# Side-chain swaps in a minibinder for a Reinekea sensory transduction regulator

Our target was the sensory transduction regulator from Reinekea.

Target sequence: MVNRKTVQTWIEANNWEAFVCQDCEGIHLPAWEGRDSVLESRCFVETSRLYWLTEIAIRPSAVLPLQGAVHFMNYDYGLLKVMIAMADDDVPRLLLTHALPVAHLNEQHFVSWMNQLNEEMEAVYKHLAEMDVLLPEDNDDFSSNFDDQLH

Starting minibinder: KFSFFDFLKSEEGFQEFKRDFKPAAANAGDDNYEDIIYSAYYFLYNVFGDEEEAERFLKRLLE

A model of the two together, with the target as the first chain:
Amino acid sequence: MVNRKTVQTWIEANNWEAFVCQDCEGIHLPAWEGRDSVLESRCFVETSRLYWLTEIAIRPSAVLPLQGAVHFMNYDYGLLKVMIAMADDDVPRLLLTHALPVAHLNEQHFVSWMNQLNEEMEAVYKHLAEMDVLLPEDNDDFSSNFDDQLH
Amino acid sequence: KFSFFDFLKSEEGFQEFKRDFKPAAANAGDDNYEDIIYSAYYFLYNVFGDEEEAERFLKRLLE
């Protein structure tokens, strides 16, 4: 049976750092979480499927123009699902995700999927930077940033 | 804590929204202009929770 420990072992054997925390059920991926504007990047393992969810902070003023680009991203990429998430008390996020059924899943299939999804995520992240829609990490506390933005 | 409402009510938030919106509306062309305007109105209505405020913001945006 494919469980969280199994998947973490496969991630680490493929030379990715990974860790679990006490606050959620996901496997955190520092290679993505350490990037500017990336809030979290986690792999979640459920009974019948696993999925990789990466959450990217978006400049609030760029959400409406980004909505159109999301349609093209979903058309252009064979694995990724791309969505804008908005919450009342949080900056807007772009969600990058794809799910993989666990039935008959082995390490080789998982690693192939992870690498292909990573290539698509890299392309999207580059495009977001080129569009100037990423919310810089030092600006993610937006209400307090107007005094600090001079540094 | 971030508030989309407070952001768009501020002068800085309005100017950033306008800066990002104008190129998107220009690139839509005449055939899609009404769709872009409706999308902007719906977005603003969902943020402000008030038709009159969303309309005022949109009118400012299009000046």
């Amino acid at each position: 049976m494919v469980n969280r420990k199994t998947v973490q072992t496969w991630i680490e054997a493929n030379n990715w750092e990974a860790f679990v925390c006490q606050d959620c059920e996901g496997i955190h991926l520092p290679a993505w979480e350490g990037r500017d504007s990336v809030l979290e990047s986690r792999c979640f393992v459920e009974t019948s499927r696993l999925y990789w969810l990466t959450e990217i902070a978006i400049r609030p003023s760029a959400v409406l123009p980004l909505q159109g680009a999301v349609h093209f991203m979903n058309y252009d990429y064979g694995l990724l699902k791309v969505m804008i998430a908005m919450a009342d008390d949080d900056v807007p996020r772009l969600l990058l995700t794809h799910a993989l059924p666990v039935a008959h899943l082995n390490e080789q299939h998982f690693v192939s999927w992870m690498n292909q999804l990573n290539e698509e995520m890299e392309a999207v992240y580059k495009h977001l930077a080129e569009m100037d829609v990423l919310l810089p990490e030092d600006n993610d506390d937006f209400s307090s940033n107007f005094d600090d933005q001079l540094h | 804590k971030f508030s989309f409402f407070d952001f768009l009510k501020s002068e800085e938030g309005f100017q950033e929204f306008k800066r990002d919106f104008k190129p998107a509306a220009a690139n839509a062309g005449d055939d899609n202009y009404e769709d872009i305007i409706y999308s902007a109105y719906y977005f603003l209505y969902n943020v402000f929770g008030d038709e009159e405020e969303a309309e005022r913001f949109l009118k400012r945006l299009l000046e």

Every structure and every change in binding described here was computed rather than measured.

## 1. D20S

The first candidate changed D20, in the binder's second helix. Its contacts were unknown, because the starting design had no reliable placement on the target. Here's what D20S did: it lowered predicted affinity. The serine version could not be placed either, so the start remained the running best.

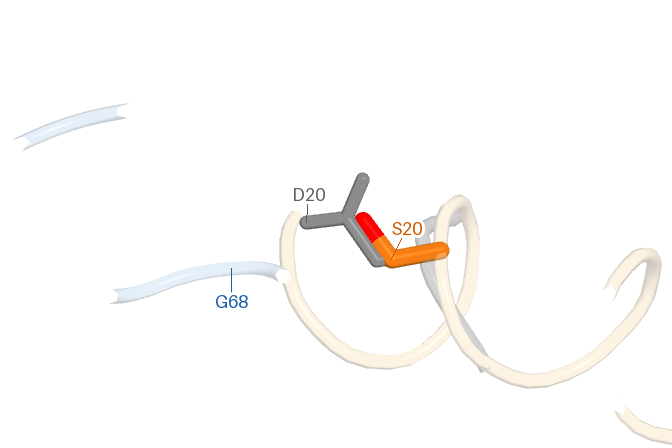
D20S near target G68, with the old binder laid onto the new pose, the old side chain gray, the new one orange and target residues blue. Here and below, any dashes link polar atoms that lie close in one sampled model; the text goes by what most predictions agree on, which may be fewer bonds.

## 2. D20Q

D20Q, which exchanged the same acid for a longer, neutral amide, was worth a look because it impaired predicted binding. No dependable pose emerged to explain why.

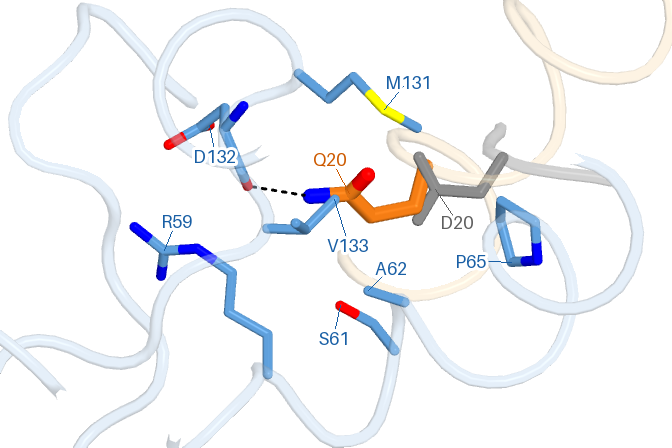
D20Q with target residues including R59, S61 and D132.

## 3. D20N

Consider D20N, which kept aspartate's shape without its charge. Relative to the running best, computed affinity was lowered. Perhaps the charge mattered, but with the pose still uncertain, that was only a guess.

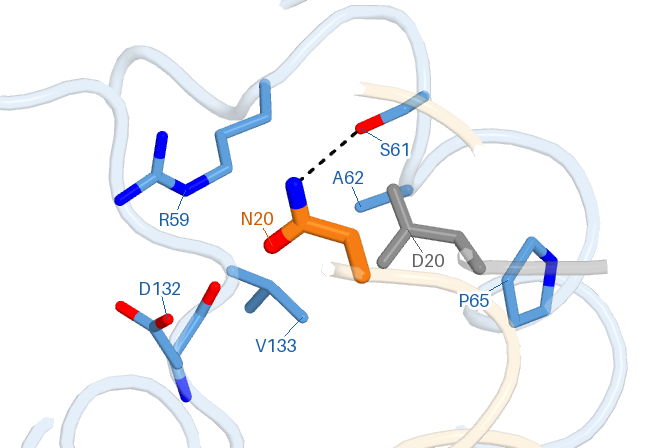
D20N with target residues including R59, S61 and P65.

## 4. F7W and D20E

This candidate enlarged a ring in the binder's first helix and lengthened the acid in its second. With F7W and D20E, the modelled association seemed to deteriorate. There were no trustworthy contacts to read, and neither swap could be blamed alone.

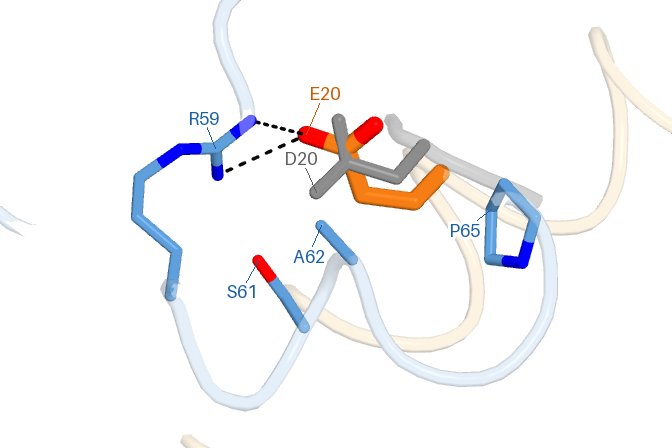
D20E with target R59, S61, A62 and P65.

## 5. F2Y and F4S

Next, F2 in the binder's opening loop gained a hydroxyl, and F4 in the first helix lost its ring. Here's what F2Y and F4S did together: they reduced expected affinity. The placement stayed unresolved, and so did the cause.

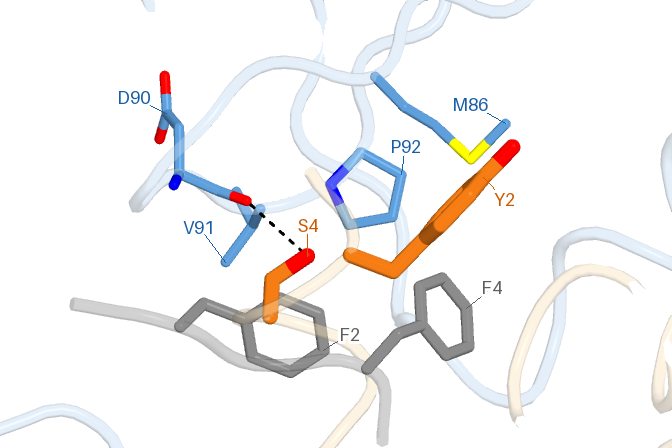
F2Y and F4S with target M86, D90, V91 and P92, the old binder overlaid on the new pose.

## 6. F4E

F4E put a negative charge where the first helix had a hydrophobic ring. It deserved a look because it weakened computed binding. Losing nonpolar surface may have hurt, although there was no settled pose to confirm it.

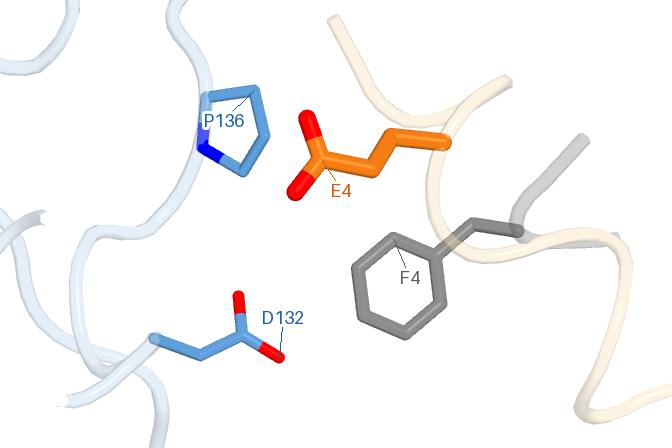
F4E with target D132 and P136, the old binder overlaid on the new pose.

## 7. F2S

Now consider F2S, which traded the loop's ring for a small polar group. Against the running best, predicted affinity fell. Again the binder found no clear seat on the target, leaving the loss unexplained.

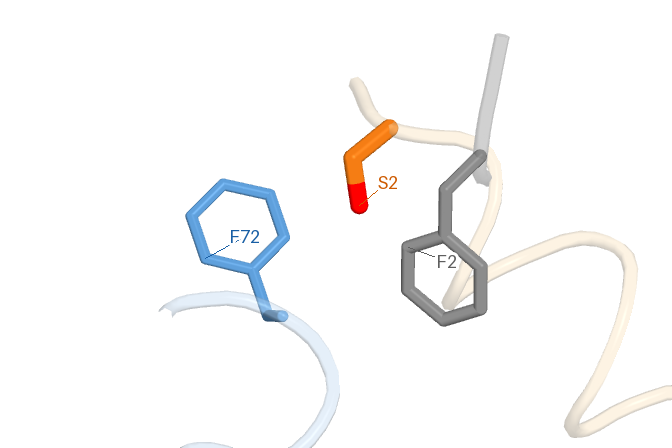
F2S with target F72, the old binder overlaid on the new pose.

## 8. D20T

Back in the second helix, the acid gave way to a neutral, branched side chain. With D20T, the modelled association appeared to weaken. No reliable contacts came into view, and the starting design was still the running best.

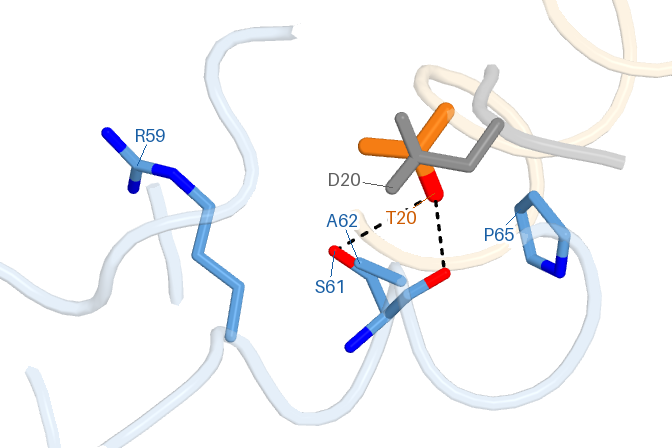
D20T with target R59, S61, A62 and P65.

## 9. F7Y

This swap added a hydroxyl to F7, a first-helix ring with no established partner. Here's what F7Y did: it raised predicted affinity, and it was carried forward as the running best.

Now we had a pose to read, with Y7 resting against target P60. Aromatic rings often sit well on proline, which may have helped. Phenylalanine can do that too, however, so the contact did not explain what the hydroxyl added.

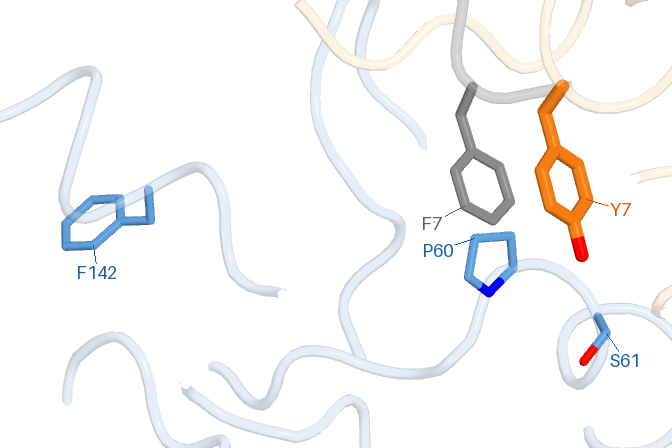
F7Y with target P60, S61 and F142.

## 10. F2N and R19E

In the new running best, binder F2 lay against target P60, D90, V91 and P92, while R19, in the second helix, sat near the target's similarly charged R59. F2N with R19E was worth a look because it severely impaired predicted binding.

The defined pose was lost. Reversing the charge might have relieved repulsion, so I would suspect the missing ring, but this pair could not separate the two effects.

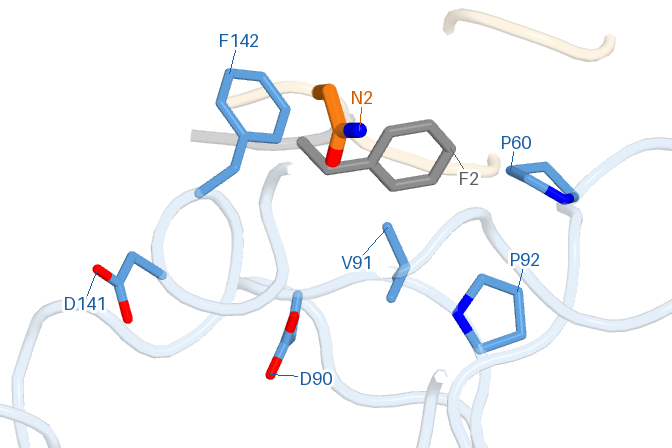
F2N with target residues including P60, D90, V91 and P92.

## 11. K1G and F4M

Consider K1G and F4M. At the binder's tip, K1 only grazed target D89, while F4 nestled among target P60, V63, M86 and P92. Computed affinity was neither clearly raised nor lowered, and the running best stayed as it was.

G1 still brushed D89. M4 kept P60 and M86 but not V63 or P92, and binder F17 lost touch with target P60. Methionine may have supplied enough hydrophobic bulk to stand in for the ring.

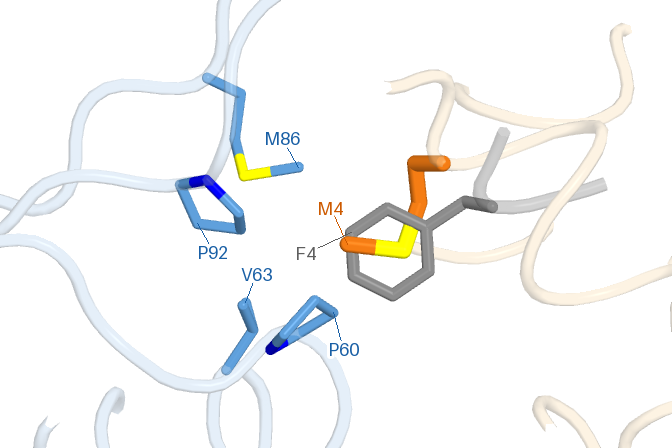
F4M with target P60, V63, M86 and P92.

## 12. D20T in the Y7 design

Threonine came up again, this time in a binder whose D20 leaned on target S61 and hydrogen-bonded to it. With D20T, the predicted association seemed to deteriorate sharply. The binder could no longer be placed reliably. Threonine may have lacked the reach or the charge to serve S61, near the target's positive R59.

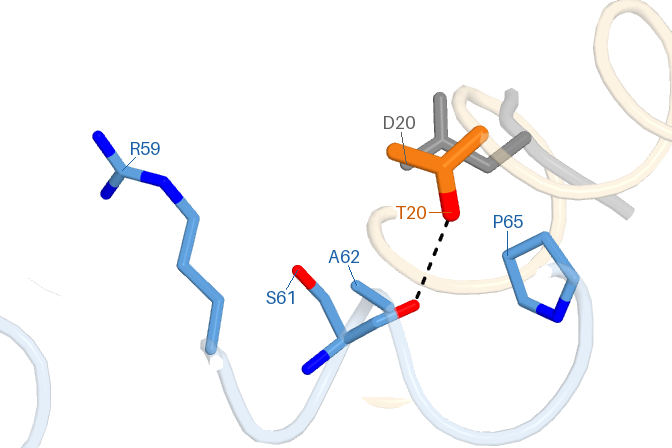
D20T in the Y7 design, with target R59, S61, A62 and P65.

## 13. D20A

This candidate cut the same partner of target S61 down to a methyl group. Here's what D20A did: it greatly lowered expected affinity, and the pose became uncertain. Alanine suits helices, so the missing polar interaction was a likelier cause than a weakened helix.

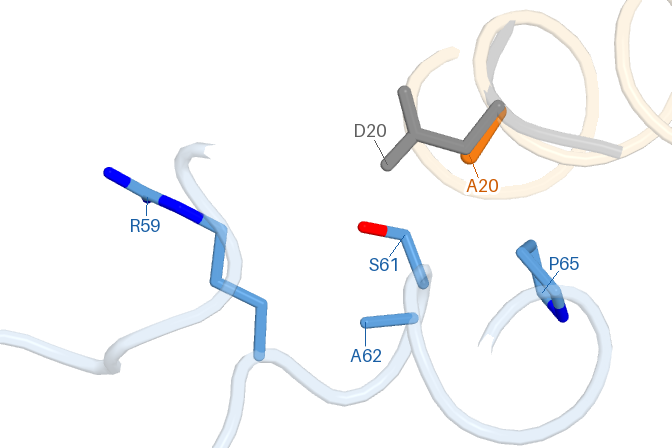
D20A with target R59, S61, A62 and P65.

## 14. F2W

F2W enlarged the binder ring that met target P60 and the target loop at D90, V91 and P92. It merited a look because it badly impaired modelled binding. No convincing placement survived. Being aromatic was evidently not enough, and the site may have needed phenylalanine's particular size and shape.

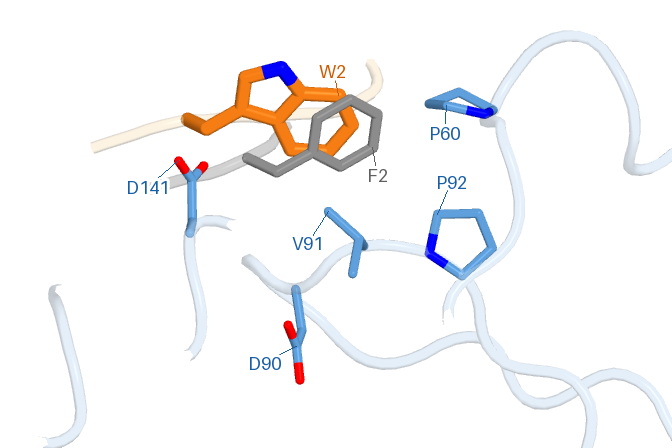
F2W laid onto the earlier design's pose, with target residues including P60, D90, V91 and P92.

## 15. A24Y and S39N

Consider A24Y and S39N. In the binder's second helix, A24 touched target P65, and in its third, S39 only skimmed target L64 and Q67. Relative to the running best, predicted affinity was raised substantially, and both swaps were carried forward.

Y24 spread across L64 and P65, while N39 formed a hydrogen bond to Q67. The ring probably buried more of this target helix's nonpolar surface, and the longer amide could reach a polar partner. Either swap, or both, could have produced the gain.

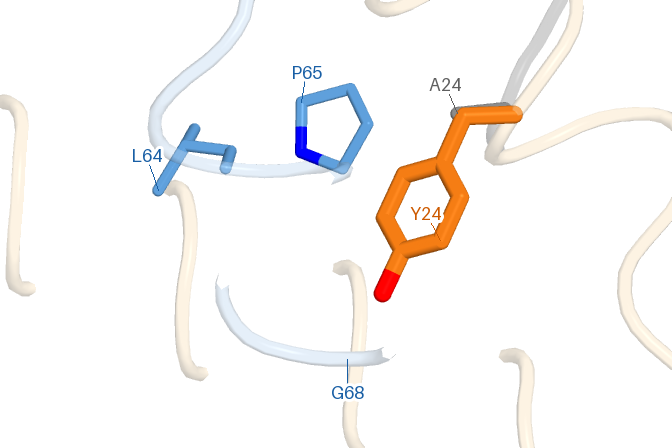
A24Y with target L64, P65 and G68.

## 16. F2L and F4W

At this point binder F2 contacted target P60, D90 and V91, and binder F4 contacted target P60, V63, M86 and P92. With F2L and F4W, the computed association seemed to worsen greatly, so neither was kept.

L2 had no stable partner. W4 pressed against target P60, M86, V91, P92 and F142, and hydrogen-bonded to the backbone of A87 and D90. But the binder shifted: its F5 reached target D88 and its L8 reached target P60 and S61, while Y7 left P60 and N39 lost its bond to Q67. The new contacts apparently did not repay those lost, though neither swap was tested alone.

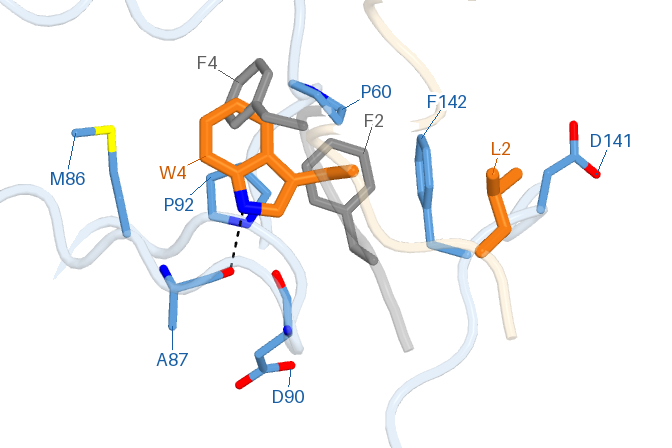
F4W and F2L with target residues including P60, M86, A87 and D90, the old binder overlaid on the new pose.

## What the predictions favored

The overall best was candidate 15, carrying F7Y, A24Y and S39N. It had a confidently modelled interface and was predicted to bind far better than the start.

Final sequence: KFSFFDYLKSEEGFQEFKRDFKPYAANAGDDNYEDIIYNAYYFLYNVFGDEEEAERFLKRLLE

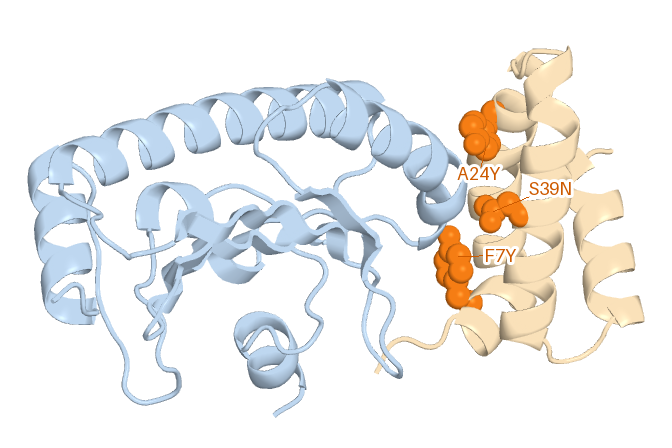
The whole final complex, with the target pale blue, the binder pale orange and side chains that differ from the start as orange spheres.

So what did this target want? First, the predictions favored hydrophobic side chains around target P60. Binder F2 covered P60, D90 and V91, F4 covered P60, V63, M86 and P92, and Y7 rested on P60. Phenylalanine fared best at position 2, tyrosine beat phenylalanine at 7, and methionine was tolerated at 4 alongside K1G.

Second, they favored aromatic cover for target L64, supplied by binder F17, F21, Y24 and F43, with a polar partner for target Q67 at binder position 39. Those phenylalanines were never swapped, so their importance rested on contacts alone.

Third, they favored aspartate at binder position 20, which in the final model formed a salt bridge with target R59 and a hydrogen bond to S61. Every replacement did worse, although glutamate was tried only alongside F7W.

The changes to avoid, on these predictions, were removing that acid, putting tryptophan or a small polar residue at position 2, placing an acid at position 4, and gaining local contacts at the cost of shifting the rest of the interface.